# Shaping a minibinder against the putative L,D-transpeptidase YkuD

This site on YkuD, a putative bacterial L,D-transpeptidase, mixes long, charged side chains with exposed hydrophobic groups and open stretches of backbone. The chemical problem is to cover the nonpolar surface while compensating the polar groups for the water they lose.

Target sequence: MLERYSVSTARNGPGEEFGSECTPRGRHIIRAAIGTDCIAGSVFVGRRPTGEVWSAELAQLEPGRDWILSRILWLSGLEPGVNRLANVDTMRRHIYIHGTPYEDEIGSPVSRGCIRMRNADLIDLYERVNPGAIVIINS

The starting design is a helical minibinder of 64 residues: MEELYEEALELVKELEEVDPDKGYIESYEELAEIYMEQFEKGSRAVFEDLIEELEEILEEKRRR

Computed backbone of the complex, before any changes:
């Protein structure tokens, strides 16, 4: 089945090095799909749901917090020396596909490396994929 | 699942002993913890795939 979703990638553009805040390119897989059965807007820290659900009120109490919402698809690179192992390891850099409260910004490069999606789109994608699914990231 | 987790941690320990560039190894340990906590979409098969990958990396590193 073919589906199309809008995403946001890194403000700094493409890049694979640890600490670059760029979105890594090339062939990847989904290594873990985290957040099954969590409600839309569930907040994640350390790849685990906190029990919180995002709201404008919560955000006002914690301004500047980097929000990871709804689901996490944790990516691992498939190209040793390019996006896997050593200092160019997508998984080590904690590069996810994840939800965001800033759905109006989707389509603009605003992240620090992760791939952001609208929460409803991410939940739909999550139901269609499993760990092992191929993710190809082009420039 | 506990036996898979213990096996994964043993492989992580062995990798830390042989790989001079070990920053990525922490991610595999974190992944095993996530699988053990069962917040992920998956099954025992996904955990077994992780162990196979760790074994492959270890084999490659020991040949060096």
């Amino acid at each position: 089945m073919l589906e199309r979703y809008s995403v946001s990638t890194a403000r700094n553009g493409p890049g694979e090095e640890f600490g670059s805040e760029c979105t890594p390119r090339g062939r990847h897989i989904i290594r873990a799909a985290i957040g099954t059965d969590c409600i839309a807007g569930s907040v994640f820290v350390g790849r685990r749901p906190t029990g919180e659900v995002w709201s404008a009120e919560l955000a006002q109490l914690e301004p500047g917090r980097d929000w990871i919402l709804s689901r996490i698809l944790w990516l691992s690179g498939l190209e040793p020396g390019v996006n896997r192992l050593a200092n160019v390891d997508t998984m080590r850099r904690h590069i996810y596909i994840h939800g965001t409260p800033y759905e109006d910004e989707i389509g603009s490069p605003v992240s620090r490396g992760c791939i952001r999606m609208r929460n409803a789109d991410l939940i739909d994608l999550y139901e269609r994929v499993n760990p092992g699914a191929i993710v190809i990231i082009n420039s | 699942m506990e036996e898979l987790y213990e096996e994964a941690l043993e492989l992580v320990k062995e990798l830390e002993e042989v790989d001079p560039d070990k920053g990525y190894i922490e991610s595999y340990e974190e992944l095993a913890e996530i699988y053990m906590e069962q917040f992920e979409k998956g099954s025992r098969a996904v955990f077994e795939d992780l162990i196979e990958e760790l074994e492959e990396i270890l084999e490659e590193k020991r040949r060096r």

All structures, and all verdicts on whether a substitution strengthens, weakens or maintains binding, are computed rather than measured. Each candidate is made from, and compared with, the working design, meaning the best one so far.

## 1. I57E

With I57E, the binder is predicted to bind much more weakly. I57 sits on helix 3 and only grazes target R84 and L85, yet with glutamate there the model finds no reliable binding pose. A carboxylate might seem a natural partner for R84, but it may be poorly tolerated beside the leucine. The light original contacts do not explain the size of the loss.

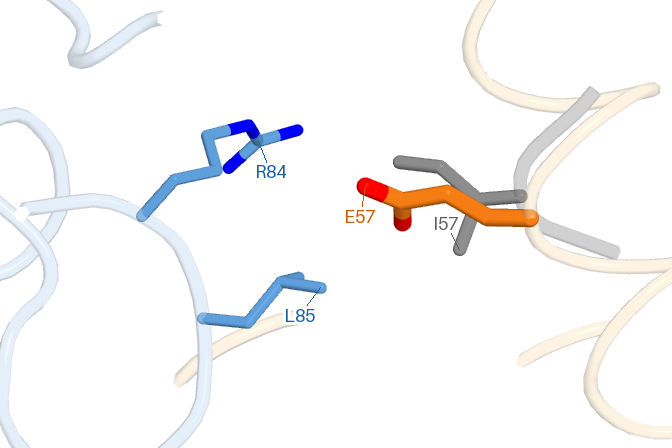
Binder substitution I57E beside target R84 and L85, with the old side chain in gray, the new one in orange and target residues in blue. Throughout, dashed lines are the polar contacts of just the one model drawn; the discussion ignores those that don't recur across predictions.

## 2. Y28V and E53I

The candidate carrying Y28V and E53I scores far below the working design. Binder Y28, on helix 2, rests against target M91, while E53, on helix 3, forms salt bridges with target R31 and R84. The variant cannot be placed with confidence. Leaving two arginines without their shared counter-charge is a plausible cause, though the smaller side chain at 28 may contribute.

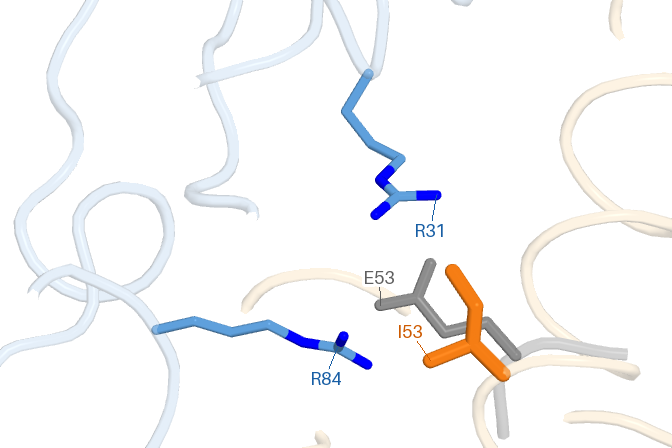
E53I near target R31 and R84, with the variant laid onto the earlier design's pose.

## 3. S27M and E30L

Together, S27M and E30L are predicted to make the design bind far more weakly. Both lie on helix 2, where S27 touches target M91, and E30 lies against target R47 and W74 while pairing with the arginine's charge. No dependable complex emerges. Two hydrocarbon-rich replacements may suit this basic neighborhood poorly, but their effects cannot be separated.

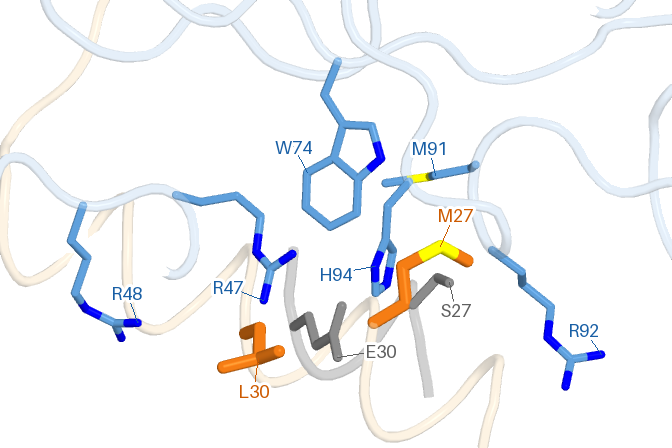
S27M and E30L among target R47, R48, W74, M91, R92 and H94.

## 4. Y28E and I34L

Combining Y28E with I34L puts the candidate far below the working design. The first substitution places a charge where a ring meets target M91. The second moves the branch point of binder I34, which nestles against the target's own I34 and R47. Either could spoil the fit of helix 2, and the resulting pose is too uncertain to say which does.

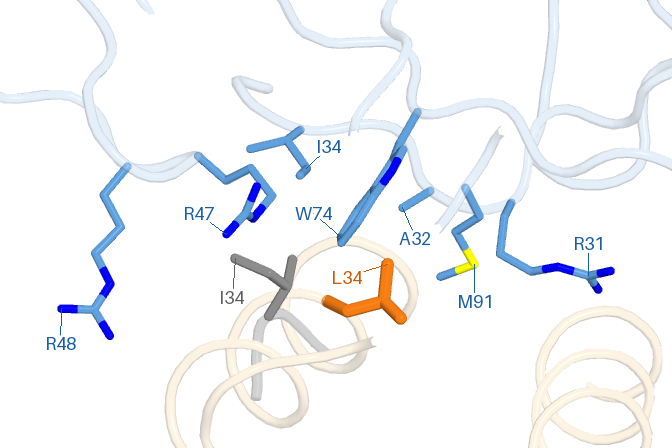
Binder I34L with target I34, R47, R48 and W74 among the surrounding residues.

## 5. G23W and I57D

The G23W and I57D candidate is predicted to bind more weakly. Binder G23, on helix 2, just brushes target R92, so tryptophan adds considerable bulk where there is no side chain. Aspartate at 57 again brings an acid toward target L85. Without a trustworthy pose, crowding and misplaced charge both remain conjectures, although the latter echoes I57E.

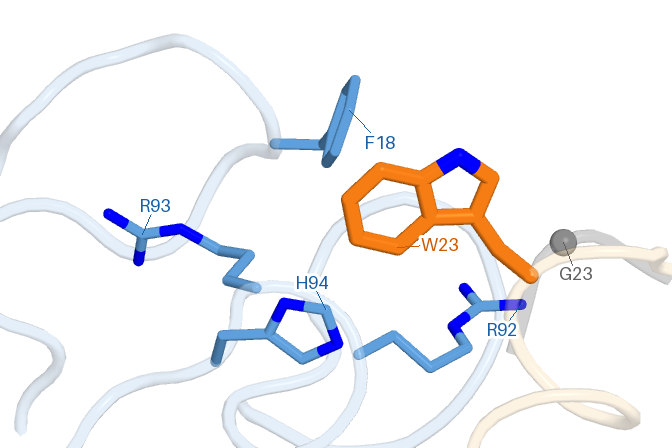
G23W beside target F18, R92, R93 and H94.

## 6. Y24N and E30K

With Y24N and E30K, the design scores far below its parent. Asparagine removes the binder ring that lies on target L85 and D89, and lysine reverses the charge facing target R47. The model settles on no convincing arrangement. Turning a salt bridge into a repulsion is a likely liability, with lost packing at 24 possibly adding to it.

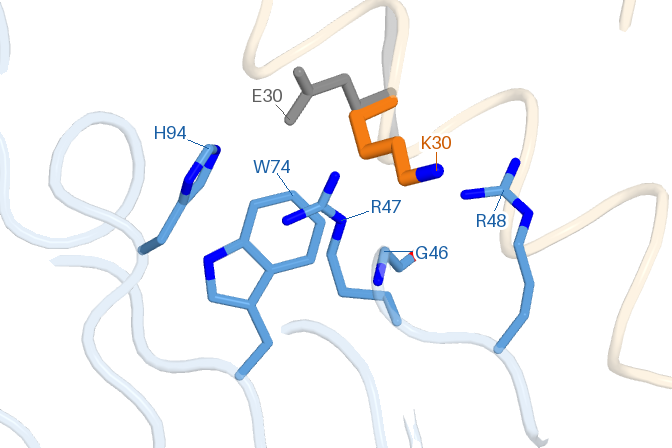
E30K, superimposed on the earlier design's pose, near target R47, R48 and W74.

## 7. G23Y and K41W

A binder with G23Y and K41W is expected to bind more weakly. K41, in the loop between helices 2 and 3, makes a main-chain hydrogen bond with target A33, contacts A33, Y126 and N130, and hydrogen bonds to the backbone of Y126 and V129. An indole is unlikely to reproduce that network. Tyrosine at 23 also adds bulk near target R92, however, and the variant's placement is unresolved.

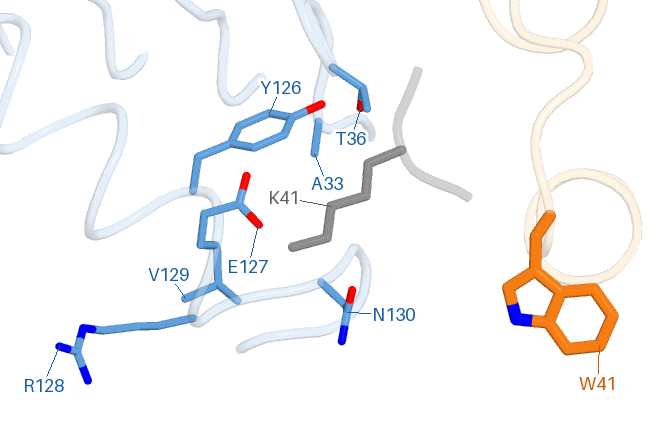
K41W laid onto the earlier design's pose, near target A33, Y126, V129 and N130.

## 8. Y24R

The Y24R candidate is predicted to bind more tightly and becomes the working design. Where tyrosine simply leans on target L85 and D89, arginine keeps the L85 contact, forms a salt bridge with D89 and hydrogen bonds to the backbone of A86. Its aliphatic stem and charged tip appear well matched to this mixed loop.

Nearby adjustments may also help. Binder D21 gains a salt bridge with target R92, and binder S27 leaves target M91 to touch W74 and hydrogen bond with H94.

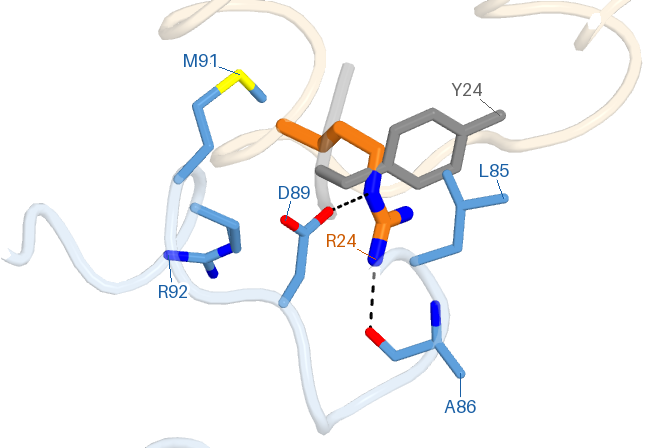
Y24R with target L85, A86, D89, M91 and R92.

## 9. R24M and D49Q

The pair R24M and D49Q scores below the new working design. Methionine lies against target D89 and R92 but cannot replace arginine's polar bonds. On helix 3, D49 only skims target R31, and glutamine finds no lasting partner. Binder S27 also loses its hydrogen bond to target H94, and binder F39 its main-chain bonds to target G35 and T36, suggesting a disturbance that spreads along the interface.

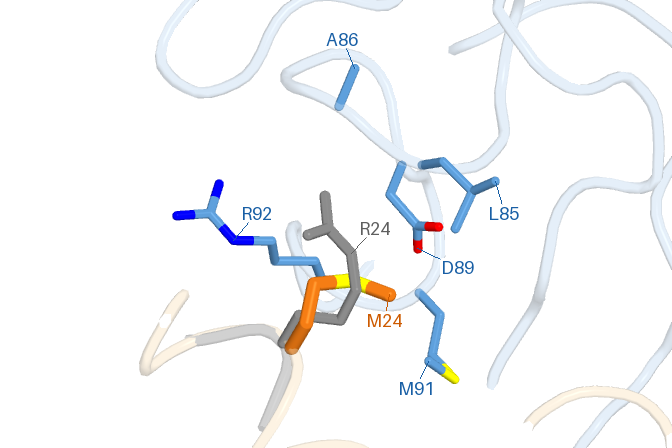
R24M beside target L85, A86, D89 and R92.

## 10. S27D and E40S

With S27D and E40S, the binder is predicted to bind more tightly, and both are carried forward. D27 retains serine's contact with target W74 and its hydrogen bond to H94, adding packing against H94 and a salt bridge with R92. Loop position 40 makes only glancing contacts before and after, so aspartate offers the more obvious explanation, although it is not tested alone.

Binder K41 now reaches target P131, and binder I57 settles on target L85. Meanwhile, binder R24 gives up its bonds to target A86 and D89, so the gain comes despite losing them.

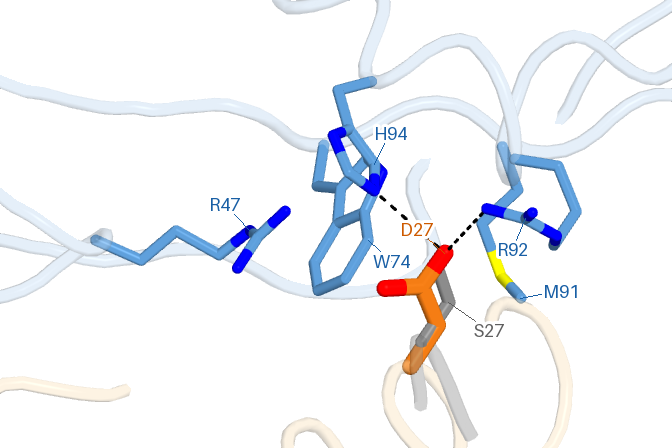
S27D among target R47, W74, M91, R92 and H94.

## 11. D21F and K41F

Introducing D21F and K41F drops the candidate far below the working design. Binder loop residue 21 trades its salt bridge with target R92 for a faint touch. F41 holds no steady contact, forfeiting lysine's bonds to the backbone of target A33, Y126 and V129. Binder R24 regains its pairing with target D89, but this and other new contacts apparently cannot offset the loss of two polar anchors.

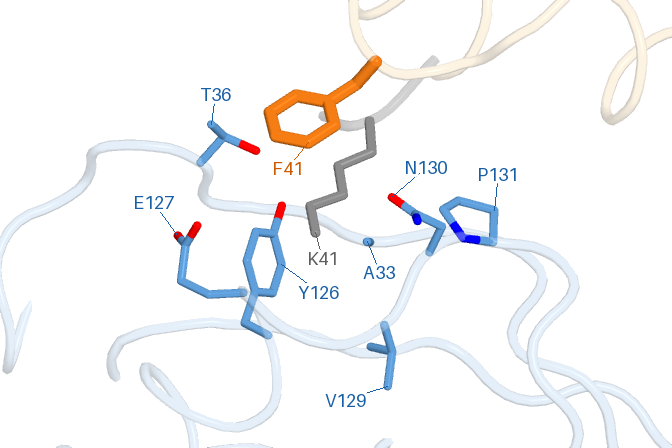
K41F near target A33, Y126, V129 and P131.

## 12. D21E and D27Y

The D21E and D27Y variant is predicted to bind much more weakly. E21 keeps its charge but no longer holds target R92. Y27 spreads across target W74, M91, R92 and H94 and hydrogen bonds to the R92 backbone, yet lacks aspartate's salt bridge and H94 hydrogen bond. R92 thus loses both acidic partners, which may matter more than the added surface coverage.

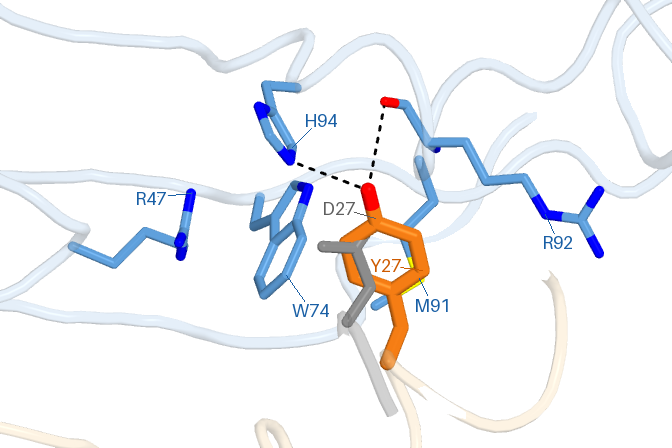
D27Y against target W74, M91, R92 and H94.

## 13. D27E and E33Y

The combination of D27E and E33Y scores far below the working design. E27 still touches target W74 and hydrogen bonds with H94, but meets R92 without forming a salt bridge. Further along helix 2, tyrosine replaces the E33 salt bridge to target R48 with a marginal contact. Either lost ion pair could be responsible, and the one at 27 suggests that reach matters as well as charge.

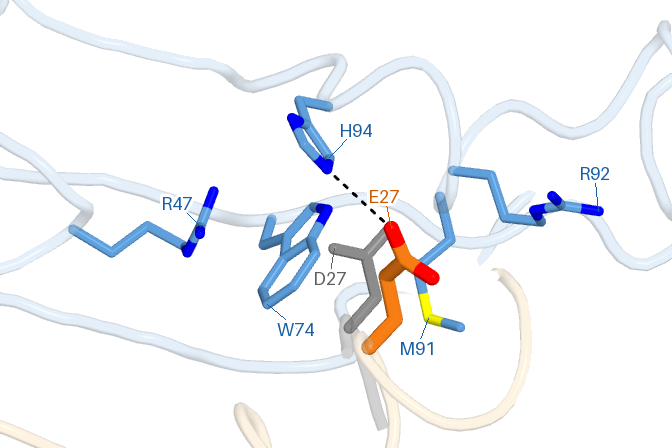
D27E with target R47, W74, R92 and H94.

## 14. L31W and K41I

With L31W and K41I, the design is expected to bind far more weakly. Binder L31, on helix 2, fits among target R31, W74 and M91, where tryptophan may be too large. Isoleucine at 41 has no amino group to offer the target backbone. No credible pose is found, leaving both explanations open.

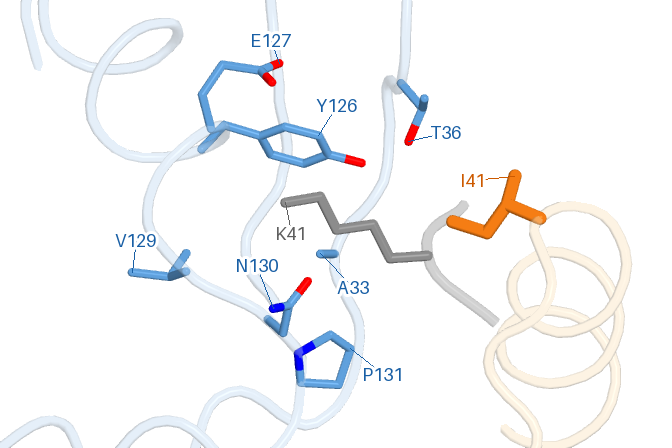
K41I overlaid on the earlier design's pose, beside target A33, Y126, V129 and P131.

## 15. R24V and I34T

The candidate with R24V and I34T scores far below the working design. By now binder R24 simply rests on target R92, and valine does likewise. Threonine at 34 keeps contact with target I34 but loses R47, while binder I57 slips off target L85. Reduced hydrophobic coverage may be the cost, and both new residues also tend to favor helices less than those they replace.

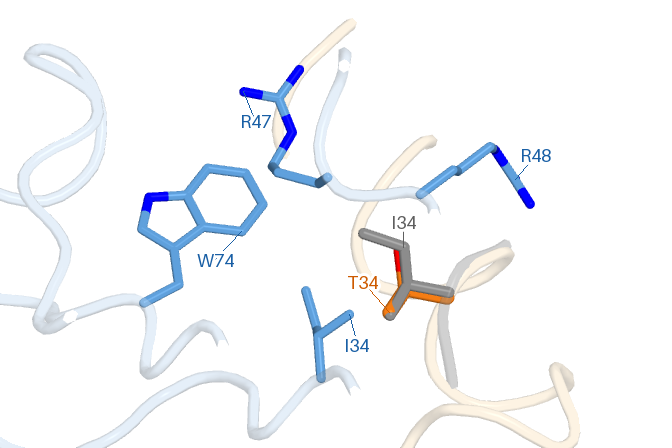
Binder I34T beside target I34, R47, R48 and W74.

## 16. Y28L and E30D

Carrying Y28L and E30D, the binder is predicted to bind more tightly, and both join the working design. D30 preserves glutamate's salt bridges to target R47 and R48 while giving up its packing on R47 and W74, and binder D27 gains a salt bridge to R47. L28 only grazes target M91, so the tyrosine's fuller contact seems dispensable here. The shorter acid may let both aspartates gather around R47, though neither substitution can be credited alone.

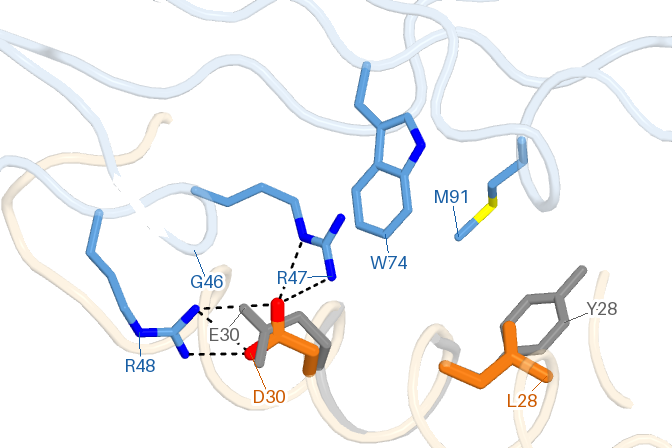
Y28L and E30D with target R47, R48, W74 and M91.

## 17. L31Y and K41Y

The L31Y and K41Y candidate is predicted to bind much more weakly. One tyrosine replaces the leucine seated against target R31, W74 and M91, and the other replaces the lysine bonded to the backbone of target Y126 and V129. The complex cannot be modelled reliably. Crowding at 31, lost hydrogen bonds at 41, or both could account for this.

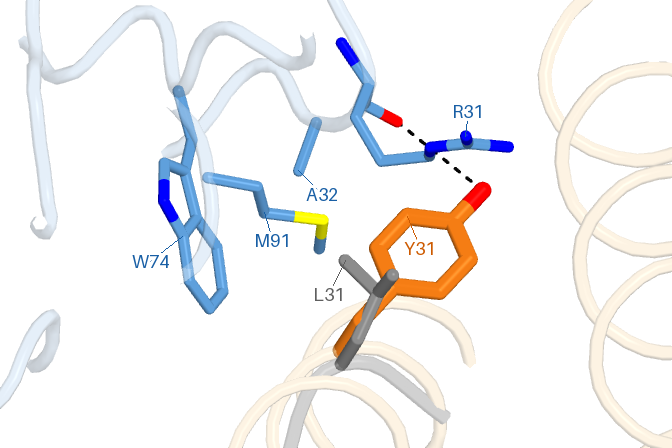
L31Y near target R31, A32, W74 and M91.

## What this target wants from a binder

The best design is candidate 16, which carries Y24R, S27D, Y28L, E30D and E40S. It is predicted to bind much more tightly than the start, with a confidently modelled interface.

Final sequence: MEELYEEALELVKELEEVDPDKGRIEDLEDLAEIYMEQFSKGSRAVFEDLIEELEEILEEKRRR

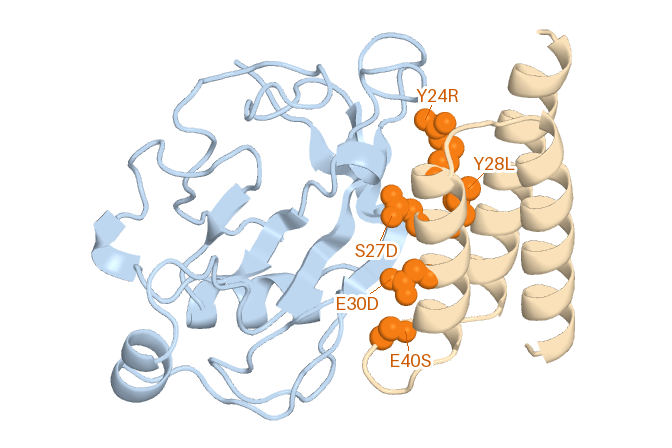
The whole final complex, with the target in pale blue, the binder in pale orange and side chains that differ from the start as orange spheres.

The predictions favor carefully placed acids facing the target's arginines. Binder D21 pairs with target R92, binder D27, D30 and E33 serve target R47 and R48, and binder E53 and E56 meet target R84, with E53 also reaching R31. Aspartate is the residue at 21, 27 and 30 in the best design, and at 27 it also hydrogen bonds to target H94. Arginine is the favored residue tried at binder position 24, although it is not among the final design's main contacts.

Between the charges, the models favor medium-sized aliphatic side chains: binder L31 against target W74 and M91, binder I34 against target I34 and R47, and binder I57 on target L85. Binder Y35, F39 and K41 fasten onto exposed target backbone, with the F39 ring also covering target I34, R48 and P49.

The predictions argue against acids at binder position 57, large aromatics at 31, aromatic or aliphatic replacements for K41, and removing the acids that pair with the target's arginines. Most of that evidence comes from paired substitutions, so it supports the overall pattern more firmly than any rule for a single position.